# Fitting a nanobody to a bacterial histidine phosphatase

How can a few protein loops grip a surface where arginines, polar amides and exposed hydrocarbon lie side by side? Nonpolar groups favor burial, while charged and polar groups need partners to replace the water they lose. Our target, a bacterial histidine phosphatase family protein, poses both problems to a 113-residue nanobody.

Target sequence: MLTYKIHILRHGLTQANLEGRYIGRSDPPLCEQGRAQIRELVAECEYPSVQHVYTSPLLRARQTAEMIYPSQEQEAVDKLRELDFGDFEGRTAAQLEHDEAFRAWIAAPPSARTPNGESGTDLLGRAVEALAYIFAQMMEQRMTDVAVVTHGTLIMNLLAAMGLPQRGLLRWNTQPGAGYTLLLTPQMWMRDRKFEVYGQIPFRCM

Starting nanobody: QVQLQESGGGLVQPGGSLRLSCAASGTSYGLLPMGWYRQAPGKERELVASINMNYATKYAESVEGRFTISRDNVKNTLYLQMNSLKPEDTAMYYCRDEVFGSWGQGTQVTVSS

Folding the sequences together gives this model.
């Protein structure tokens, strides 16, 4: 029985990220600082070798994948998009300080829905479907190592719900250009809907 | 209410290093934008460094290249690594929650010349 590795990564910084704005469905590119950070990580650290690259269709994820895996073709997976932040899109936490919906949302469990957006439960559901698709492809094509370049909120929700060791959502927060190696087997996935979080990426940073 | 407690200050010689810590409690807002501020005697409190929920950082010009802000969301702790300290860095250092405006009590850093 093969062990399968999914190397899940958060995209690099955009200008909206620098400004502390919530972005989900918005499609801004990496900013210059974000590109510089990724270049430094690639130059000073190691990213795992992979047989295939899956990305969120959003530009920031595709650009990050191009910088980390420039010789690999990308397969966009629509369900790897970031949480839709609804009415909070484009706004900073400071701008929303007195917004009652925002205050309620930040105090609520992570599964709570943003106004006119997605809940963490909605996000988790489609993230699981994306992972199931990717894992099925890996088994069919006998790929043992693939990359998945996606978004911070998706990674946190997926790992909090399905990752071992089990940890709270905020403990899976991930720096731009960084992520985790997930170990999957058919038995763990089919019986338990779980995977092991094996290690952080990139590694061996100088 | 978010409660913030700074530590790690002290007396250090010029060229030395200190690492300040800010422990947050009373909330699970480990993803909030946070900042370090300082206030020297007779001066206004000024921003030293900030870090948002996306790990994006900003630094005052006077400390850029010498100070590094970071956060550990597991420990719910904000850090300020201060290298190449100068007498001009002598101040009371405060952490702040940039959304709700909570302040810590401060920790004194003294760089003797």
């Amino acid at each position: 029985m093969l062990t399968y590795k999914i190397h899940i990564l958060r995209h690099g910084l955009t200008q909206a990220n620098l400004e502390g704005r919530y972005i989900g469905r918005s499609d801004p590119p990496l900013c210059e600082q974000g590109r510089a950070q990724i270049r430094e990580l690639v130059a000073e650290c190691e990213y795992p070798s992979v047989q295939h690259v899956y990305t969120s269709p959003l530009l920031r994820a595709r650009q990050t994948a191009e910088m980390i895996y420039p010789s690999q073709e990308q397969e966009a997976v629509d369900k790897l998009r970031e949480l839709d932040f609804g009415d909070f899109e484009g706004r900073t936490a400071a701008q929303l300080e007195h917004d009652e919906a925002f205050r309620a949302w930040i105090a609520a469990p992570p599964s709570a829905r943003t106004p006119n957006g997605e809940s963490g439960t909605d996000l988790l559901g489609r993230a699981v479907e994306a992972l199931a698709y990717i894992f099925a492809q890996m088994m069919e094509q006998r790929m043992t190592d693939v990359a998945v370049v996606t978004h911070g909120t998706l990674i946190m929700n997926l790992l909090a719900a399905m990752g071992l060791p089990q940890r709270g959502l905020l403990r899976w927060n991930t720096q731009p250009g960084a992520g985790y190696t997930l170990l999957l087997t058919p038995q763990m996935w089919m019986r338990d809907r779980k995977f092991e979080v094996y290690g952080q990426i990139p590694f061996r940073c100088m | 209410q978010v409660q913030l407690q700074e530590s790690g200050g002290g007396l250090v010689q010029p060229g030395g290093s200190l690492r300040l810590s800010c422990a947050a409690s009373g909330t699970s807002y480990g993803l909030l934008p946070m900042g370090w501020y300082r206030q020297a005697p007779g001066k206004e409190r000024e921003l030293v460094a900030s870090i948002n929920m996306n790990y994006a950082t900003k630094y005052a010009e006077s400390v850029e290249g010498r100070f590094t802000i970071s956060r550990d969301n597991v420990k719910n702790t904000l850090y300020l690594q201060m290298n190449s300290l100068k007498p001009e860095d002598t101040a009371m250092y405060y952490c702040r929650d940039e959304v709700f405006g909570s302040w810590g009590q401060g920790t004194q850093v003294t760089v003797s010349s």

Numbering runs sequentially along each chain, without an antibody scheme. Every structure and every change in binding here is computed, and none is measured. Each mutant is built from and compared with the reference, the best design so far.

## Asn54Gln

The binder's Asn54, in CDR2, hydrogen-bonds to target Arg10 and rests against Asn17. Is Asn54Gln predicted to bind better?

Result: No, it is predicted to bind worse. No reliable pose emerges. Glutamine keeps the amide, but its extra methylene may overshoot Arg10.

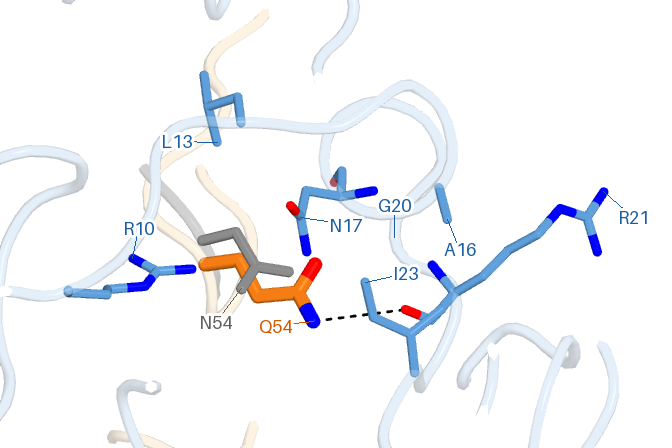
Asn54Gln near target Arg10 and Asn17, with the old side chain gray, the new one orange and target residues blue. Dashes in these pictures mark polar contacts in a single prediction; the discussion ignores those that don't recur across predictions.

## Ser28Arg

Ser28, in the binder's CDR1, only grazes target Leu170. Should we expect arginine to raise or lower binding?

Result: Neither; predicted binding is about the same, and we keep serine. The mutant's placement is uncertain, so contacts offer no explanation.

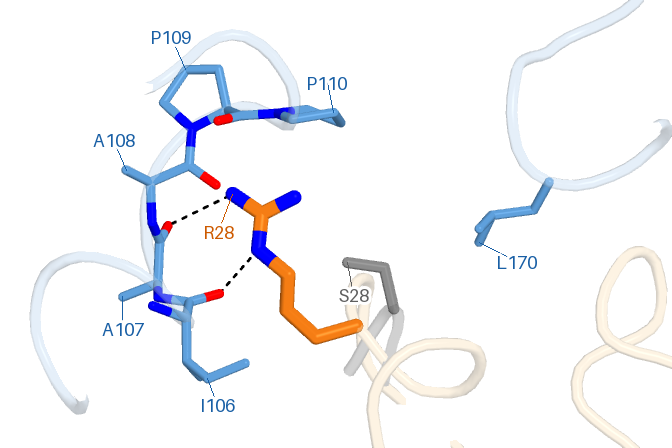
Ser28Arg near target Ile106 and Leu170.

## Asn52Lys

The binder's Asn52, in CDR2, hydrogen-bonds to the backbone of target Asn17 and Leu18. Would lysine make binding worse or better?

Result: Worse, by prediction, with no dependable pose. A long, charged side chain probably cannot reproduce the short amide's fit against the backbone.

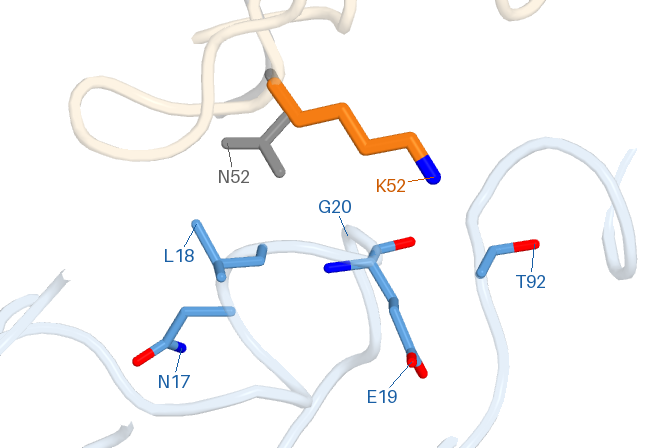
Asn52Lys, laid onto the earlier design's pose, beside target Asn17 and Leu18.

## Met53Arg and Tyr55Trp

In CDR2, binder Met53 lies against target Gly20 and Tyr22, and binder Tyr55 against Gln175. Does this pair of substitutions enhance predicted affinity?

Result: Yes, predicted affinity is enhanced, and this becomes the reference. Arg53 rests on Tyr22, Trp55 covers both Gln175 and Pro176, and binder Val99 gains a backbone hydrogen bond to target Arg103. Arginine often pairs well with aromatic rings, and tryptophan offers proline a broad face, but we cannot divide the credit.

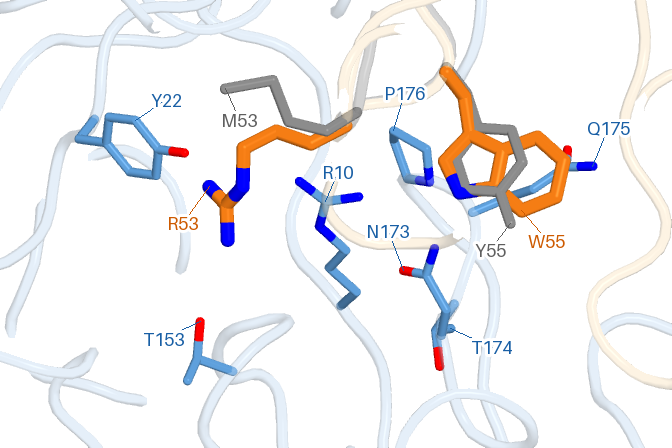
Met53Arg and Tyr55Trp with target Tyr22, Gln175 and Pro176.

## Asn52Val

The binder's Asn52 still bonds to the backbone of target Asn17 and Leu18. Would swapping in valine improve our design?

Result: No, it is a large predicted setback. The complex cannot be placed reliably. Valine has no side-chain hydrogen-bonding group, so, as with lysine, losing the amide is the likely cost.

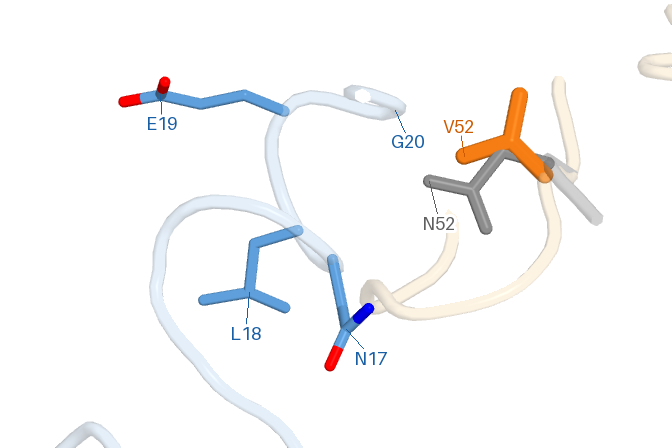
Asn52Val, laid onto the earlier design's pose, beside target Asn17 and Leu18.

## Gly30Tyr and Leu31Phe

In CDR1, the backbone of binder Gly30 hydrogen-bonds to target Asn173, while binder Leu31 nestles against Met156 and Leu170. Is the doubly aromatic mutant predicted to bind better?

Result: No, it is predicted to bind worse, and its pose is unresolved. The rings may crowd this patch, or the loop may need glycine's flexibility; either substitution could be responsible.

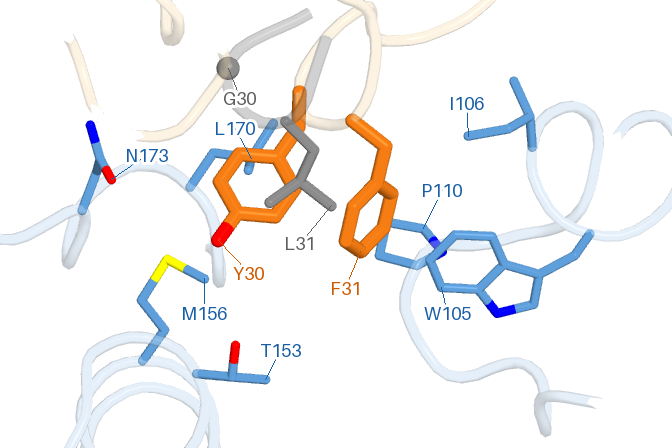
Gly30Tyr and Leu31Phe near target Met156, Leu170 and Asn173.

## Arg53Tyr and Asn54Asp

Binder Arg53 leans on target Tyr22, and binder Asn54 engages Arg10 and Asn17. Would these substitutions be expected to raise or lower binding?

Result: Lower it sharply, most likely. No trustworthy pose is found. The loop loses a positive charge and gains a negative one, but this mutant alone cannot show which change matters.

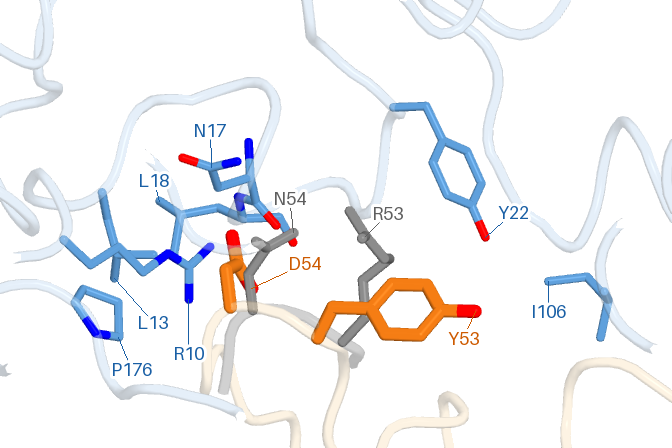
Arg53Tyr and Asn54Asp, laid onto the earlier design's pose, near target Arg10, Asn17 and Tyr22.

## Arg53Phe and Trp55Gly

Binder Arg53 meets target Tyr22, while binder Trp55 spans Gln175 and Pro176. Would phenylalanine and glycine here make binding worse or better?

Result: Much worse, by prediction, and the binder's position is uncertain. Glycine removes the indole and loosens the loop, while phenylalanine lacks arginine's charge. Both may contribute.

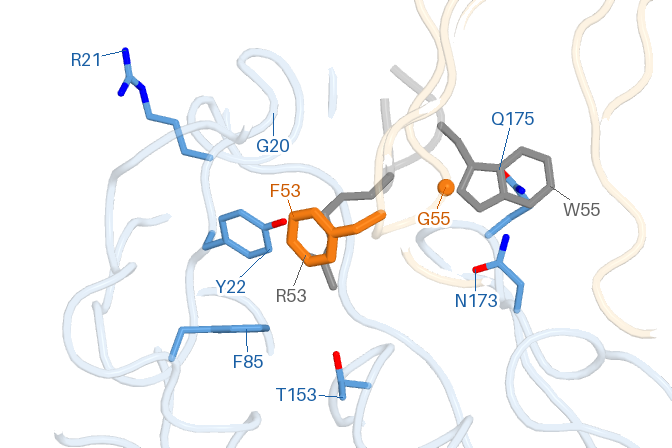
Arg53Phe and Trp55Gly near target Tyr22 and Gln175.

## Val99Thr

The binder's Val99, in CDR3, touches target Phe102 and makes a backbone hydrogen bond to Arg103. Does threonine enhance predicted affinity?

Result: Yes, predicted affinity rises, and Thr99 joins the reference. It now sits against target Ala93. Binder Asn54 gains a hydrogen bond to the backbone of target Asn17, while binder Phe100 leaves target Ile106. A hydroxyl on a valine-shaped side chain may suit a partly exposed spot, though these mixed contact changes do not clearly explain the gain.

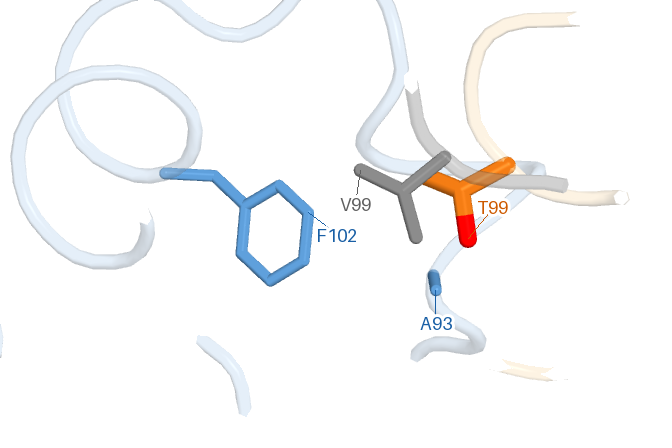
Val99Thr with target Ala93 and Phe102.

## Arg53Ser

The binder's Arg53 still rests on target Tyr22. Would swapping in serine improve our design?

Result: No, it is a major predicted setback. Ser53 merely brushes target Asn173, although binder Phe100 regains target Ile106. Serine is probably too short to reach Tyr22, and this lone substitution suggests that contact matters.

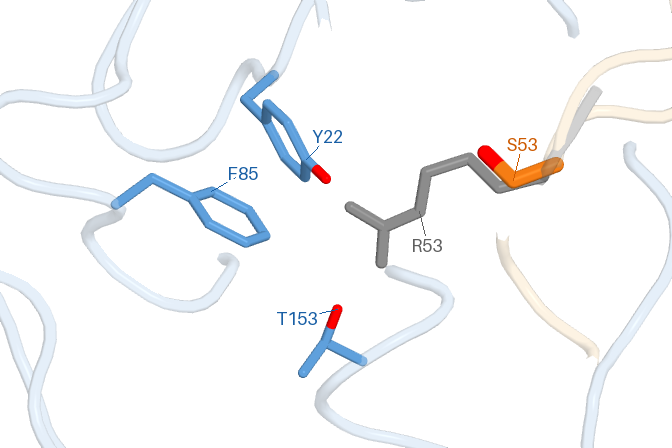
Arg53Ser near target Tyr22 and Phe85.

## Arg53Met and Trp55Val

Binder Arg53 and Trp55 cover target Tyr22, Gln175 and Pro176. Is a mutant with methionine and valine predicted to bind better?

Result: No, it is predicted to bind far worse, without a credible pose. Methionine reached Tyr22 in the starting design, so losing the ring at 55 is a plausible cause, though it is not tested alone.

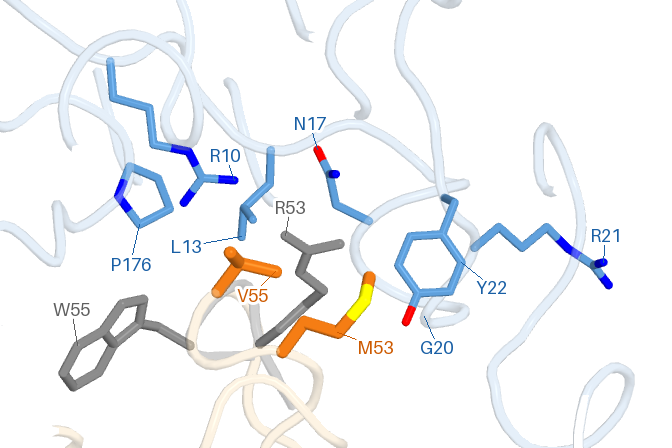
Arg53Met and Trp55Val near target Tyr22 and Pro176.

## Leu32Ile

Leu32, in the binder's CDR1, makes only glancing contact with target Ile106. Should we expect its isomer to raise or lower binding?

Result: Lower it greatly, most likely. Ile32 holds no consistent target contact, and binder Asn54 loses its bond to the backbone of target Asn17. Such small changes hardly explain the drop; branching nearer the backbone may disturb the loop's shape.

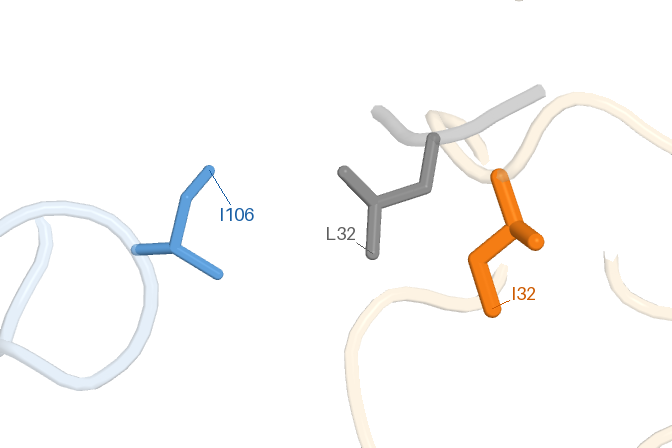
Leu32Ile beside target Ile106.

## Asn54Asp

The binder's Asn54 hydrogen-bonds to target Arg10 and the backbone of Asn17, against which it also rests. Would aspartate alone make binding worse or better?

Result: Better, by prediction, and Asp54 enters the reference. It forms a salt bridge with Arg10, hydrogen-bonds to Asn17 and presses against both, though binder Asn52 loses its bond to the backbone of target Leu18. Unlike glutamine, aspartate keeps asparagine's length, and its charge probably suits Arg10. This points to Arg53Tyr as the liability in the earlier pair, although that mutant also lacked Thr99.

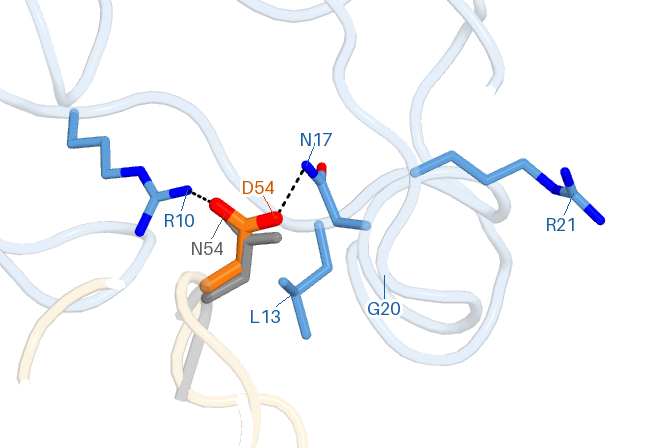
Asn54Asp with target Arg10 and Asn17.

## Ser28Asn and Gly30Ala

In CDR1, binder Ser28 skims target Leu170, and binder Gly30 now only skims Asn173. Does this pair enhance predicted affinity?

Result: No, predicted affinity is diminished. Asn28 brushes target Ile106 and Ala108, and Ala30 settles against Leu170, which the binder's framework residue Asn73 no longer contacts. The loop may have shifted unfavorably through either substitution.

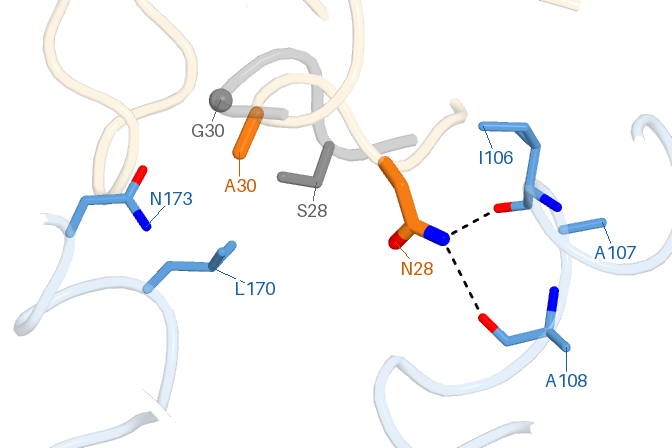
Ser28Asn and Gly30Ala near target Ile106, Ala108, Leu170 and Asn173.

## Glu98Asp

Glu98, in the binder's CDR3, scarcely reaches target Ala94. Would swapping in aspartate improve our design?

Result: No, it is predicted to be a lateral change, and we keep glutamate. Asp98 has no lasting target contact; shortening a peripheral side chain while preserving its charge probably costs little.

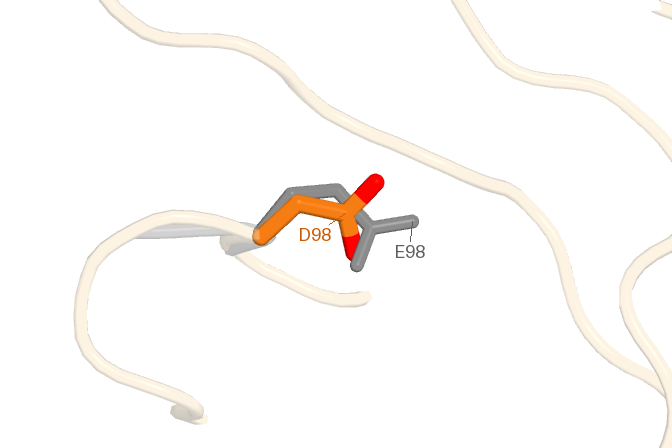
Glu98Asp, with no target residue close enough to be drawn.

## Ser28Gln

The binder's Ser28 remains in faint contact with target Leu170. Is Ser28Gln predicted to bind better?

Result: No, it is predicted to bind worse. Gln28 grazes target Ile106 and Ala108, and binder Asn73 again loses target Leu170. That loss may matter, but size alone is no explanation, since the larger arginine was tolerated in the starting design.

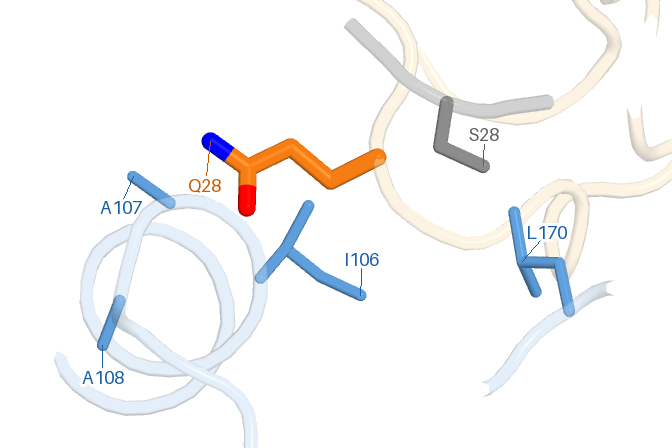
Ser28Gln near target Ile106, Ala108 and Leu170.

## What does this target want?

The best design carries Met53Arg, Asn54Asp, Tyr55Trp and Val99Thr. It is predicted to bind far better than the start, with moderate confidence in its modelled interface.

Final nanobody: QVQLQESGGGLVQPGGSLRLSCAASGTSYGLLPMGWYRQAPGKERELVASINRDWATKYAESVEGRFTISRDNVKNTLYLQMNSLKPEDTAMYYCRDETFGSWGQGTQVTVSS

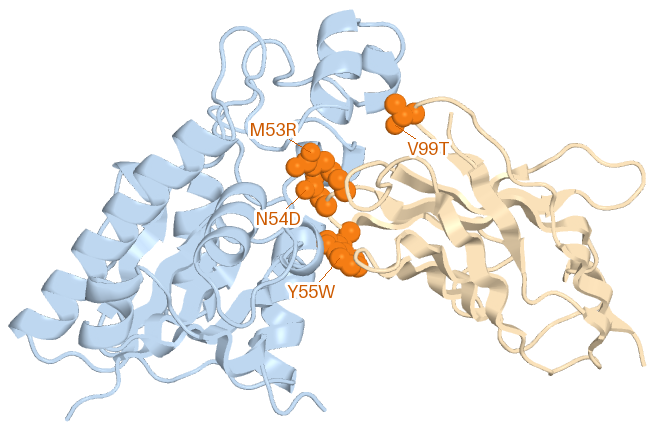
The final complex, with the target pale blue, the binder pale orange and side chains that differ from the start as orange spheres.

The predictions favor an interface centered on the binder's CDR2: a short amide at 52 for the backbone of target Asn17, a long side chain such as arginine at 53 for Tyr22, a short acid at 54 for Arg10, and a broad aromatic at 55 for Gln175 and Pro176. The evidence for 55 comes only from paired substitutions.

Around this core, they favor keeping binder Leu31 against target Met156 and Leu170, and threonine at 99 beside target Ala93. Binder Phe100 contacts target Glu97, Arg103 and Ile106, and framework Asn73 and Val74 meet target Leu170 and Arg171, although these binder positions remain untested.

The predictions argue against replacing binder Asn52 with lysine or valine, shrinking 53 to serine, lengthening 54 to glutamine, or placing glutamine at 28. Every mutant that replaces Gly30, Arg53 or Trp55 also fares worse. Even Leu32, which hardly meets the target, is predicted to tolerate its own isomer poorly.